The target is a phage tail assembly protein from Betaproteobacteria.

Target sequence: MKITLKFPFTTAAGVRIDSLDLPRPKRADLKAAQKFSSDPVDQEDFLFSRLTGLVVEDLDQLDVADSKVLSDAFQSMASGGEITQAAGRDPAAGTTATAV

Starting binder sequence: QRLVSYEETHELWERFEERYGEEELSRYGFALIQRILFAFQIYAHLGDLERALRELRKAGFSEEEIERIKRLMEEVVEEYRRELA

Predicted complex (target, then binder):
């Protein structure tokens, strides 16, 4: 999926970008992130860095509006299927101690 | 050396990970892997090998590690170039 940036920027390497490519995440991508760290914040940074090809410092340069588009696109691809939606949230989640 | 698009750089990084060995690479930890990815992007996208090597030295990699990373980056990019030719 191609994401056009509302606020283009220059990467730390010196490349001007105006779009991102977000491939559909696969089980292998999720396994790689889990193998790297048990910390959900680290897993998320690893995952988006792996999927977009941006280093974390470039991900941190994204405008908040573009970051939201990226997150929404990932959520749509990961949970857009009706079968995954049917699994729903279990009662163990929903506290600030779990990722909100 | 022909410049590689950003999307192609991402694909070539996956090939680099496979050649390096994902388990062996994971032992560096995420912060150092980010430095290797950055150097890889400088080389693959901009063609600036000397800058890529300088960034690896700044990150604290040994000369042996830098030489291994250099060879694998060159192999992956050269292989991709031959596929396009």
């Amino acid at each position: 999926m191609k994401i056009t940036l509302k606020f283009p920027f220059t990467t730390a390497a010196g490349v001007r970008i105006d779009s991102l490519d977000l491939p559909r995440p696969k089980r292998a991508d999720l396994k790689a992130a889990q193998k790297f760290s048990s910390d959900p914040v680290d897993q998320e940074d690893f995952l988006f860095s792996r999927l977009t090809g941006l280093v974390v410092e470039d991900l941190d340069q994204l405008d908040v509006a573009d970051s939201k588009v990226l997150s929404d696109a990932f959520q749509s691809m990961a949970s857009g299927g009706e079968i995954t939606q049917a699994a729903g949230r279990d009662p163990a989640a929903g506290t600030t101690a779990t990722a909100v | 050396q022909r410049l590689v698009s950003y999307e192609e750089t991402h694909e070539l990084w996956e090939r680099f990970e496979e050649r390096y060995g994902e388990e062996e690479l994971s032992r560096y930890g995420f912060a150092l892997i980010q430095r290797i990815l950055f150097a890889f992007q400088i080389y693959a996208h901009l063609g600036d090998l000397e800058r890529a090597l300088r960034e690896l030295r700044k990150a604290g990699f040994s000369e042996e590690e830098i030489e291994r990373i250099k060879r694998l980056m060159e192999e992956v990019v050269e292989e991709y170039r031959r596929e396009l030719a």

All structures here are computed, and every statement about binding is a prediction drawn from a modelled interface rather than a measurement.

## Round 1

The H10I+S26M+Q34A+L37Y variant is predicted to bind far worse than the starting design. No reliable complex emerges. Alanine cannot make the hydrogen bonds from binder Q34 to target S49 and the V56 backbone, and tyrosine may crowd target V55, but the effects cannot be separated.

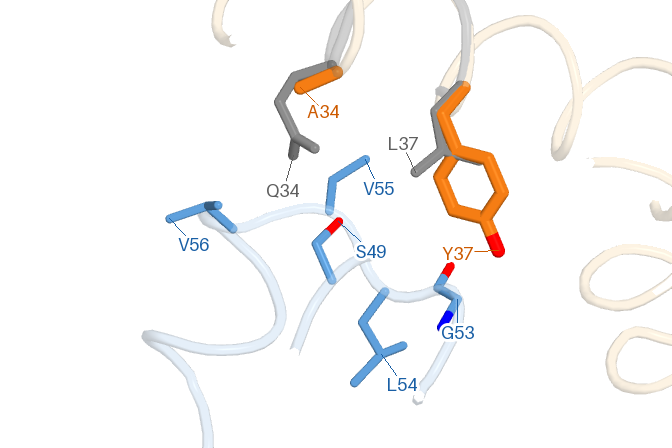
Q34A and L37Y are laid onto the earlier pose near target S49, V55 and V56, with old side chains gray, new ones orange and target residues blue. In every panel, a dashed line is a polar contact in that particular model; the description keeps to bonds found in a majority of the models.

## Round 2

In silico, Y6M+R35K+L37A+R51E should lower affinity sharply. The variant's placement on the target is uncertain. Methionine lacks the hydroxyl of binder Y6, which bonds to the target's T52 backbone, and glutamate cannot donate the hydrogen bonds that binder R51 offers target A12 and A13.

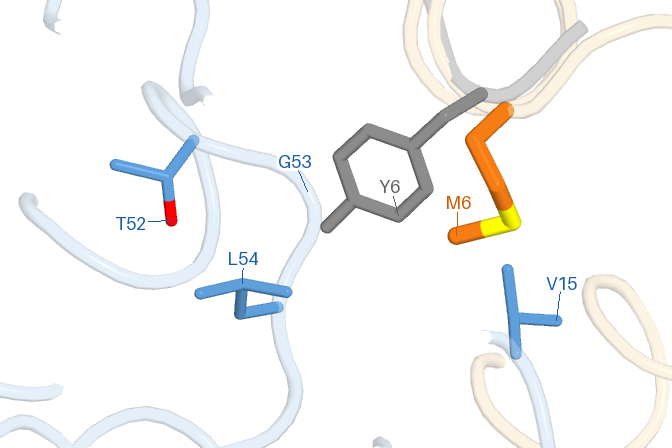
Y6M is overlaid on the earlier pose beside target T52 and L54.

## Round 3

If the binder is given H10F+E23S+F30Y+R35W, it is expected to bind much more weakly. The model finds no convincing arrangement. Possible costs include removing the charge that pairs binder R35 with target E57 and the hydrogen bond from binder H10 to the target's R50 backbone.

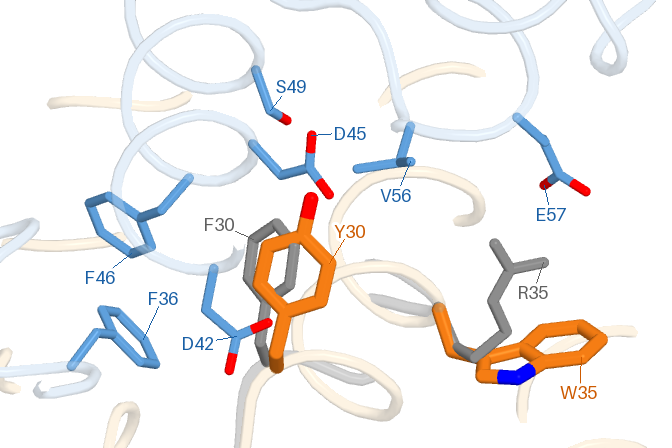
F30Y and R35W are placed on the earlier pose near target F46, V56 and E57.

## Round 4

The Q34R+F38Y+L46M+R51E variant is expected to bind far worse. With no dependable structure, the cause remains open. Arginine may be too long for the site binder Q34 occupies against target S49, V55 and V56, and binder position 51 again loses its hydrogen-bond donors.

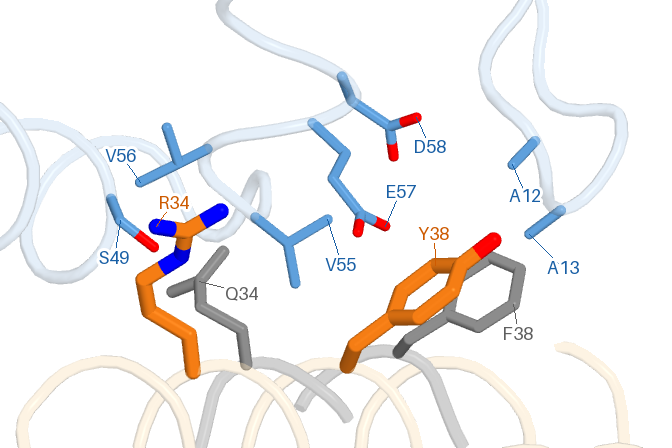
Q34R and F38Y appear with target A12, A13, S49 and V56.

## Round 5

Computationally, F30E+Q34V+L37I+F38L should weaken binding greatly. The complex is again poorly defined. Binder F30 lies against target D45, F46 and V56, where glutamate would plausibly sacrifice hydrophobic contact and bring like charges together.

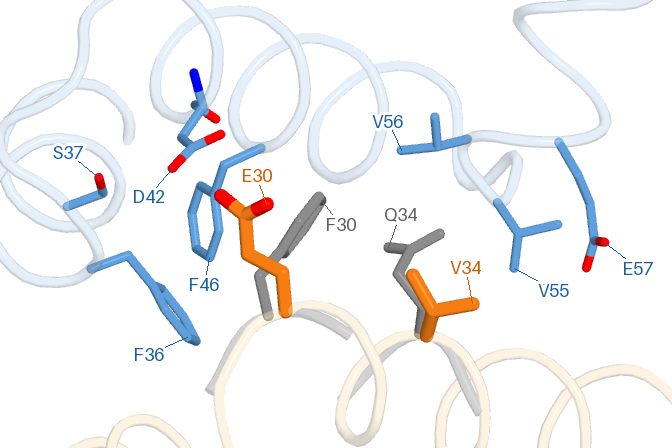
Q34V and F30E are superposed on the earlier pose near target F46, V55 and V56.

## Round 6

With E17R+R35E+F38I+R51K, the binder is predicted to bind worse. The pose shifts, and binder positions 17 and 35 lose their salt bridges to target R50 and E57. Binder I38 keeps target V55 but leaves A12 and A13, while binder K51 makes no lasting contact. New interactions, including a bridge from binder E22 to target R50, apparently do not compensate.

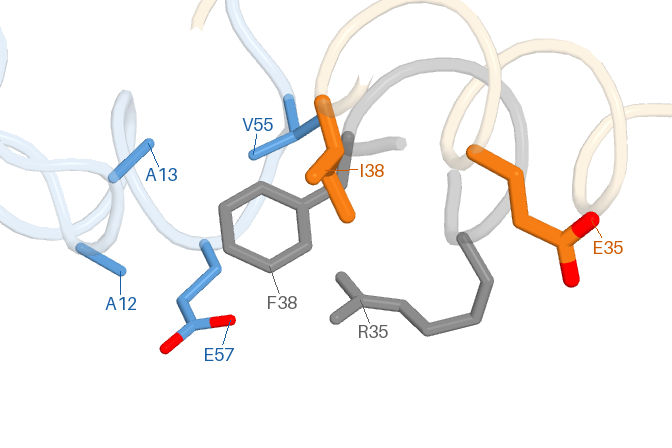
F38I and R35E are shown with target A12, A13, V55 and E57.

## Round 7

The H10L variant is predicted to bind about as well as the starting design. Leucine gives up the hydrogen bond to the target's R50 backbone but rests against target D21, T52 and G53, suggesting an even trade. The replacement is not kept.

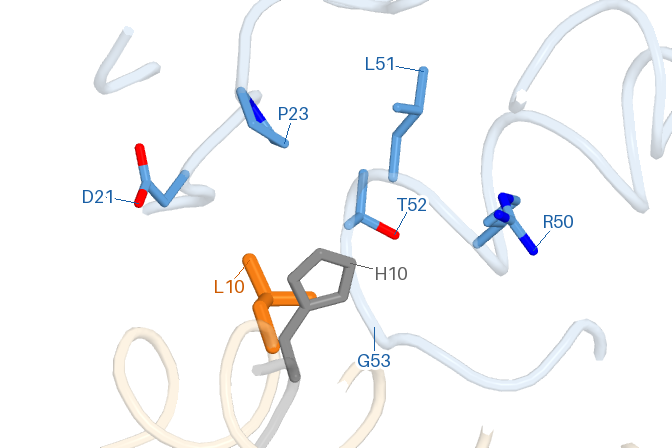
H10L is shown among target D21, R50, T52 and G53.

## Round 8

In silico, E22D+F30L+R35K+L46Q should lower affinity. Binder L30 still reaches target F46 and V56, and adds F36, but binder Q46 only grazes target A13 and V15, which leucine covered. Binder K35 fails to sustain the bridge to target E57, so positive charge alone seems insufficient.

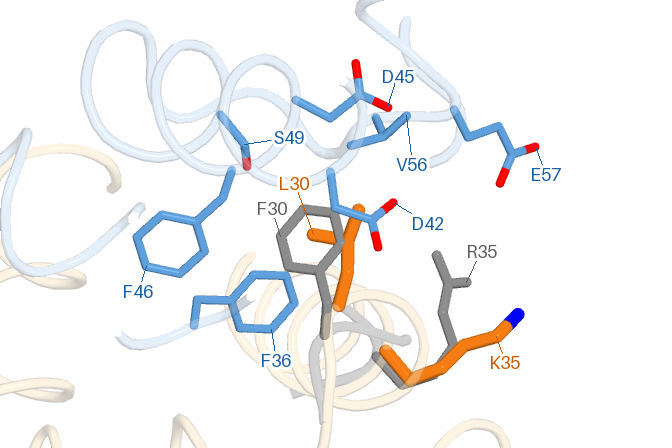
F30L and R35K appear beside target F36, F46, V56 and E57.

## Round 9

If given E17D+E23A+F30L+R35K, the binder is expected to bind far worse. Binder D17 preserves the bridge to target R50, but binder K35 again loses target E57. This time binder L30 leaves target F46 and V56 for F36 and D42, hinting that leucine anchors this patch less dependably than phenylalanine.

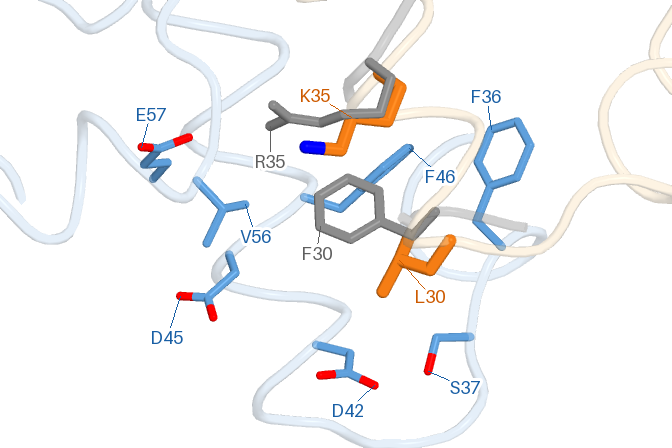
F30L and R35K are drawn with target F36, D42, F46 and E57.

## Round 10

The F30Y variant is predicted to bind worse. The ring stays against target F46 and V56 but loses D45. The only chemical addition is a hydroxyl, which may be awkward to accommodate at this largely hydrophobic site.

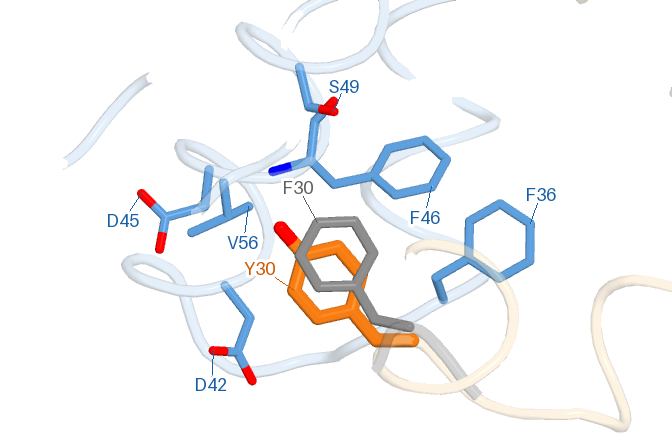
F30Y is shown against target D45, F46 and V56.

## Round 11

In the model, Q34L+R35H+F38A+Q41N should reduce affinity severely. No trustworthy binding mode is found. Leucine cannot reproduce the hydrogen bonds of binder Q34, alanine removes the ring covering target A12, A13 and V55, and asparagine may fall short of the target's G53 backbone.

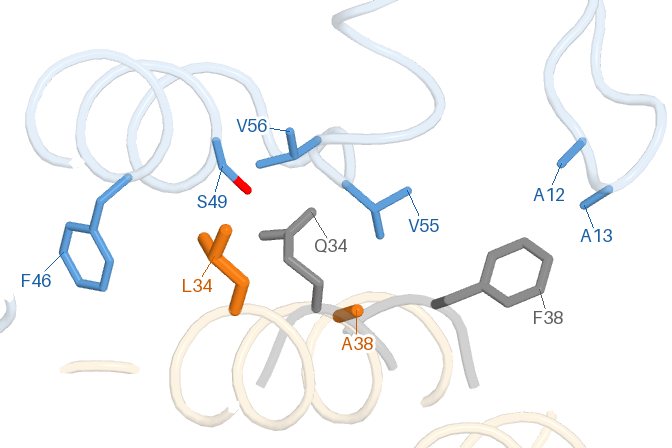
Q34L and F38A appear with target A12, A13, S49 and V55.

## Round 12

Given H10V, the binder is predicted to bind better. Valine loses the hydrogen bond to the target's R50 backbone and only brushes target T52 and G53, so local contacts do not explain the gain. Binder F30 newly meets target S49, perhaps reflecting a subtle reseating. This becomes the best design so far.

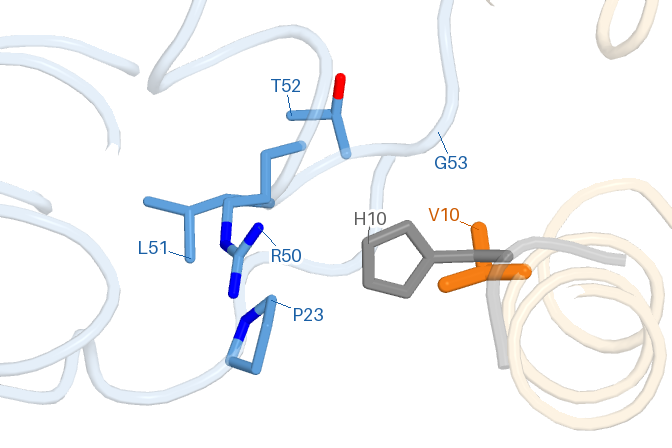
H10V is shown near target R50, T52 and G53.

## Round 13

The F30P variant is expected to bind worse than the H10V design. Proline retains target F36 and F46 but loses S49 and V56, and may distort the binder's third helix. Binder Y6 also loses its hydrogen bond to target T52, and contacts gained elsewhere do not appear to offset these losses.

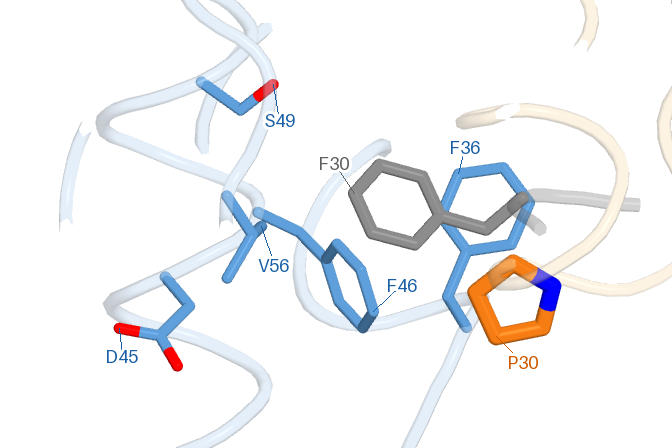
F30P appears with target F36, F46, S49 and V56.

## Round 14

In silico, F30E+Q34R+R35H+R51Q should lower affinity steeply. The binder has no credible docked position. The replacements disturb hydrophobic packing on target F46, hydrogen bonds to S49, V56, A12 and A13, and the bridge to E57, so none can be singled out.

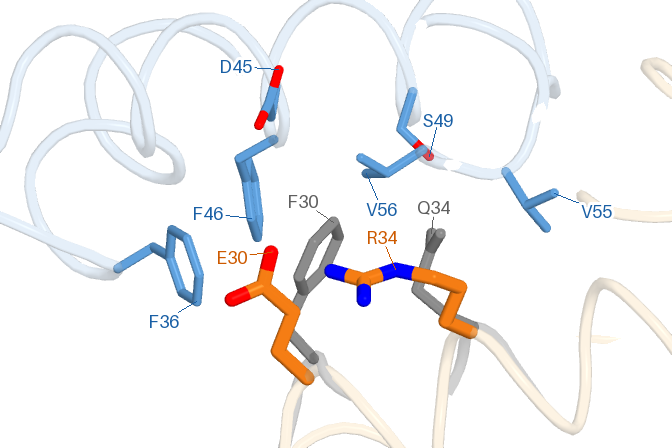
Q34R and F30E are set on the earlier pose near target F46, S49 and V56.

## Round 15

If the binder is given H45Q, it is expected to bind far better. Both histidine and glutamine, on the binder's third helix, lie against target V15, so the contacts leave the gain unexplained. A flexible, neutral side chain may simply fit better than a ring. H45Q joins H10V in the best design so far.

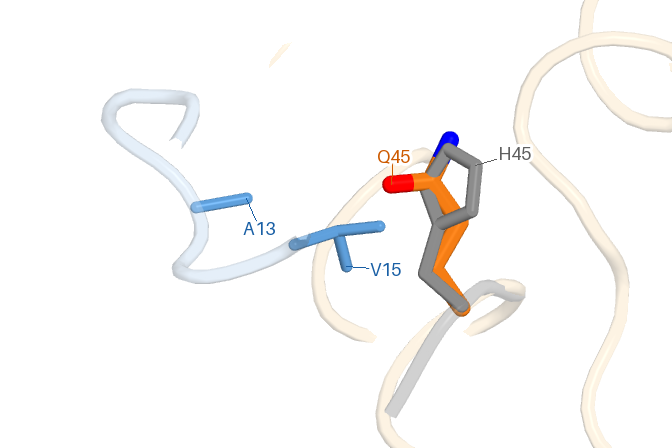
H45Q is shown beside target A13 and V15.

## Round 16

The Q45R variant is predicted to bind far worse. Arginine still touches target V15, but binder I42 loses contact with target A13. Extra length or charge may unsettle this nonpolar patch, and glutamine is retained.

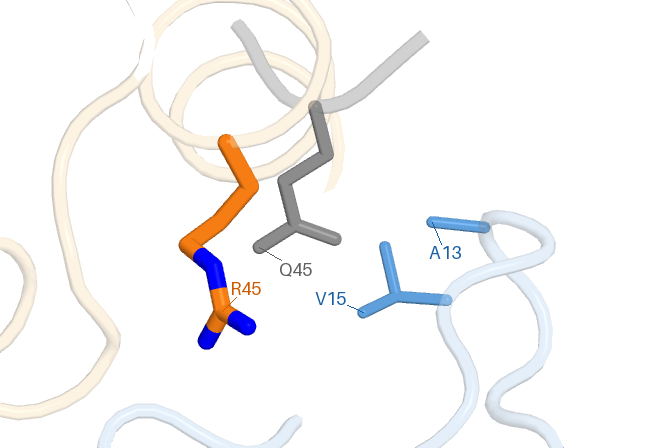
Q45R is shown beside target A13 and V15.

## Round 17

In silico, V10R+F38L+L46K+A85Q should raise affinity. Where valine made only glancing contact, binder R10 forms a salt bridge with target D21, bonds to the L51 and T52 backbone, and lies against P23, T52 and G53. On the binder, L38 keeps target A12 and A13, K46 keeps target V15, and Q85 has no stable partner. R10 is the most plausible contributor, although it is not tested alone. All four replacements are carried forward.

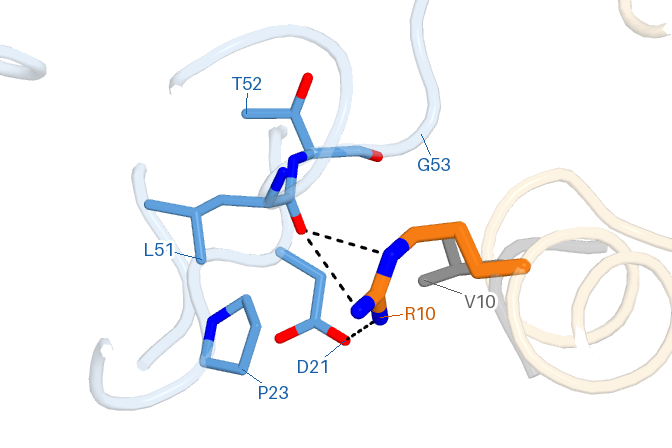
V10R is shown with target D21, P23, L51, T52 and G53.

## Round 18

With Y6R+E7W+Q34P+I42A, the binder is expected to bind far worse than the best design so far. The modelled complex becomes unreliable. Arginine replaces the binder ring that contacts target I17, L20, T52 and L54, while proline removes the side-chain hydrogen bonds of binder Q34 and may kink its helix.

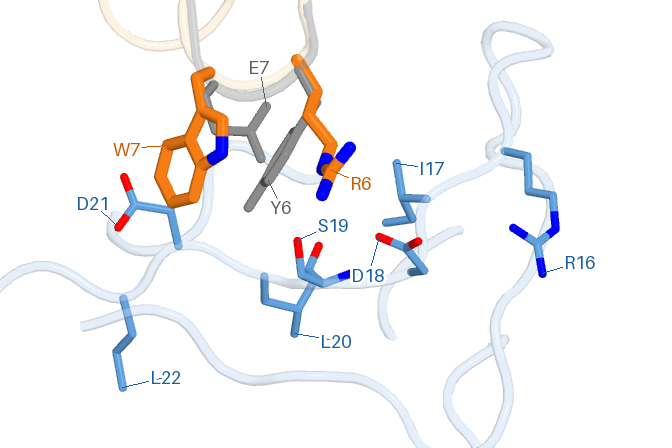
Y6R and E7W are laid onto the earlier pose near target I17, S19, L20 and D21.

## The final design

The best design overall comes from round 17 and differs from the start by H10R+F38L+H45Q+L46K+A85Q. It is predicted to bind far better than the starting design, with a confidently modelled interface.

Final sequence: QRLVSYEETRELWERFEERYGEEELSRYGFALIQRILLAFQIYAQKGDLERALRELRKAGFSEEEIERIKRLMEEVVEEYRRELQ

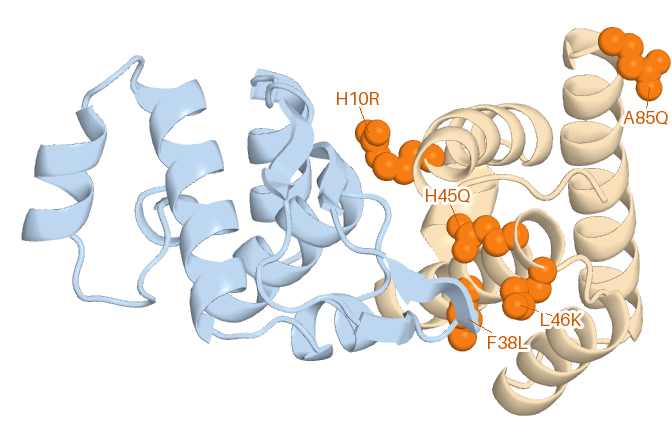
The final complex shows the target in pale blue, the binder in pale orange and the side chains that differ from the start as orange spheres.

## What the target wants

On the binder's first helix, the predictions favor Y6 against target I17, L20 and L54, and an arginine at position 10 that reaches target D21 and the nearby backbone. On the third helix, they favor phenylalanine at 30 against target F36, F46 and V56, and neutral glutamine at 45 against target V15. Single replacements support both of these last choices.

Other preferences are less certain, resting on combined replacements. On the binder, Q34 and Q41 supply hydrogen bonds, R35 pairs with target E57, and R51 bonds to the target's A12 and A13 backbone. Binder L37 covers target V55, while binder L38 and I42 provide hydrophobic contact around target A13.

The predictions argue most directly against tyrosine or proline at binder position 30 and arginine at 45. They also discourage replacing binder Q34, R35 or R51, even with lysine for arginine, since every variant that does so is expected to bind worse.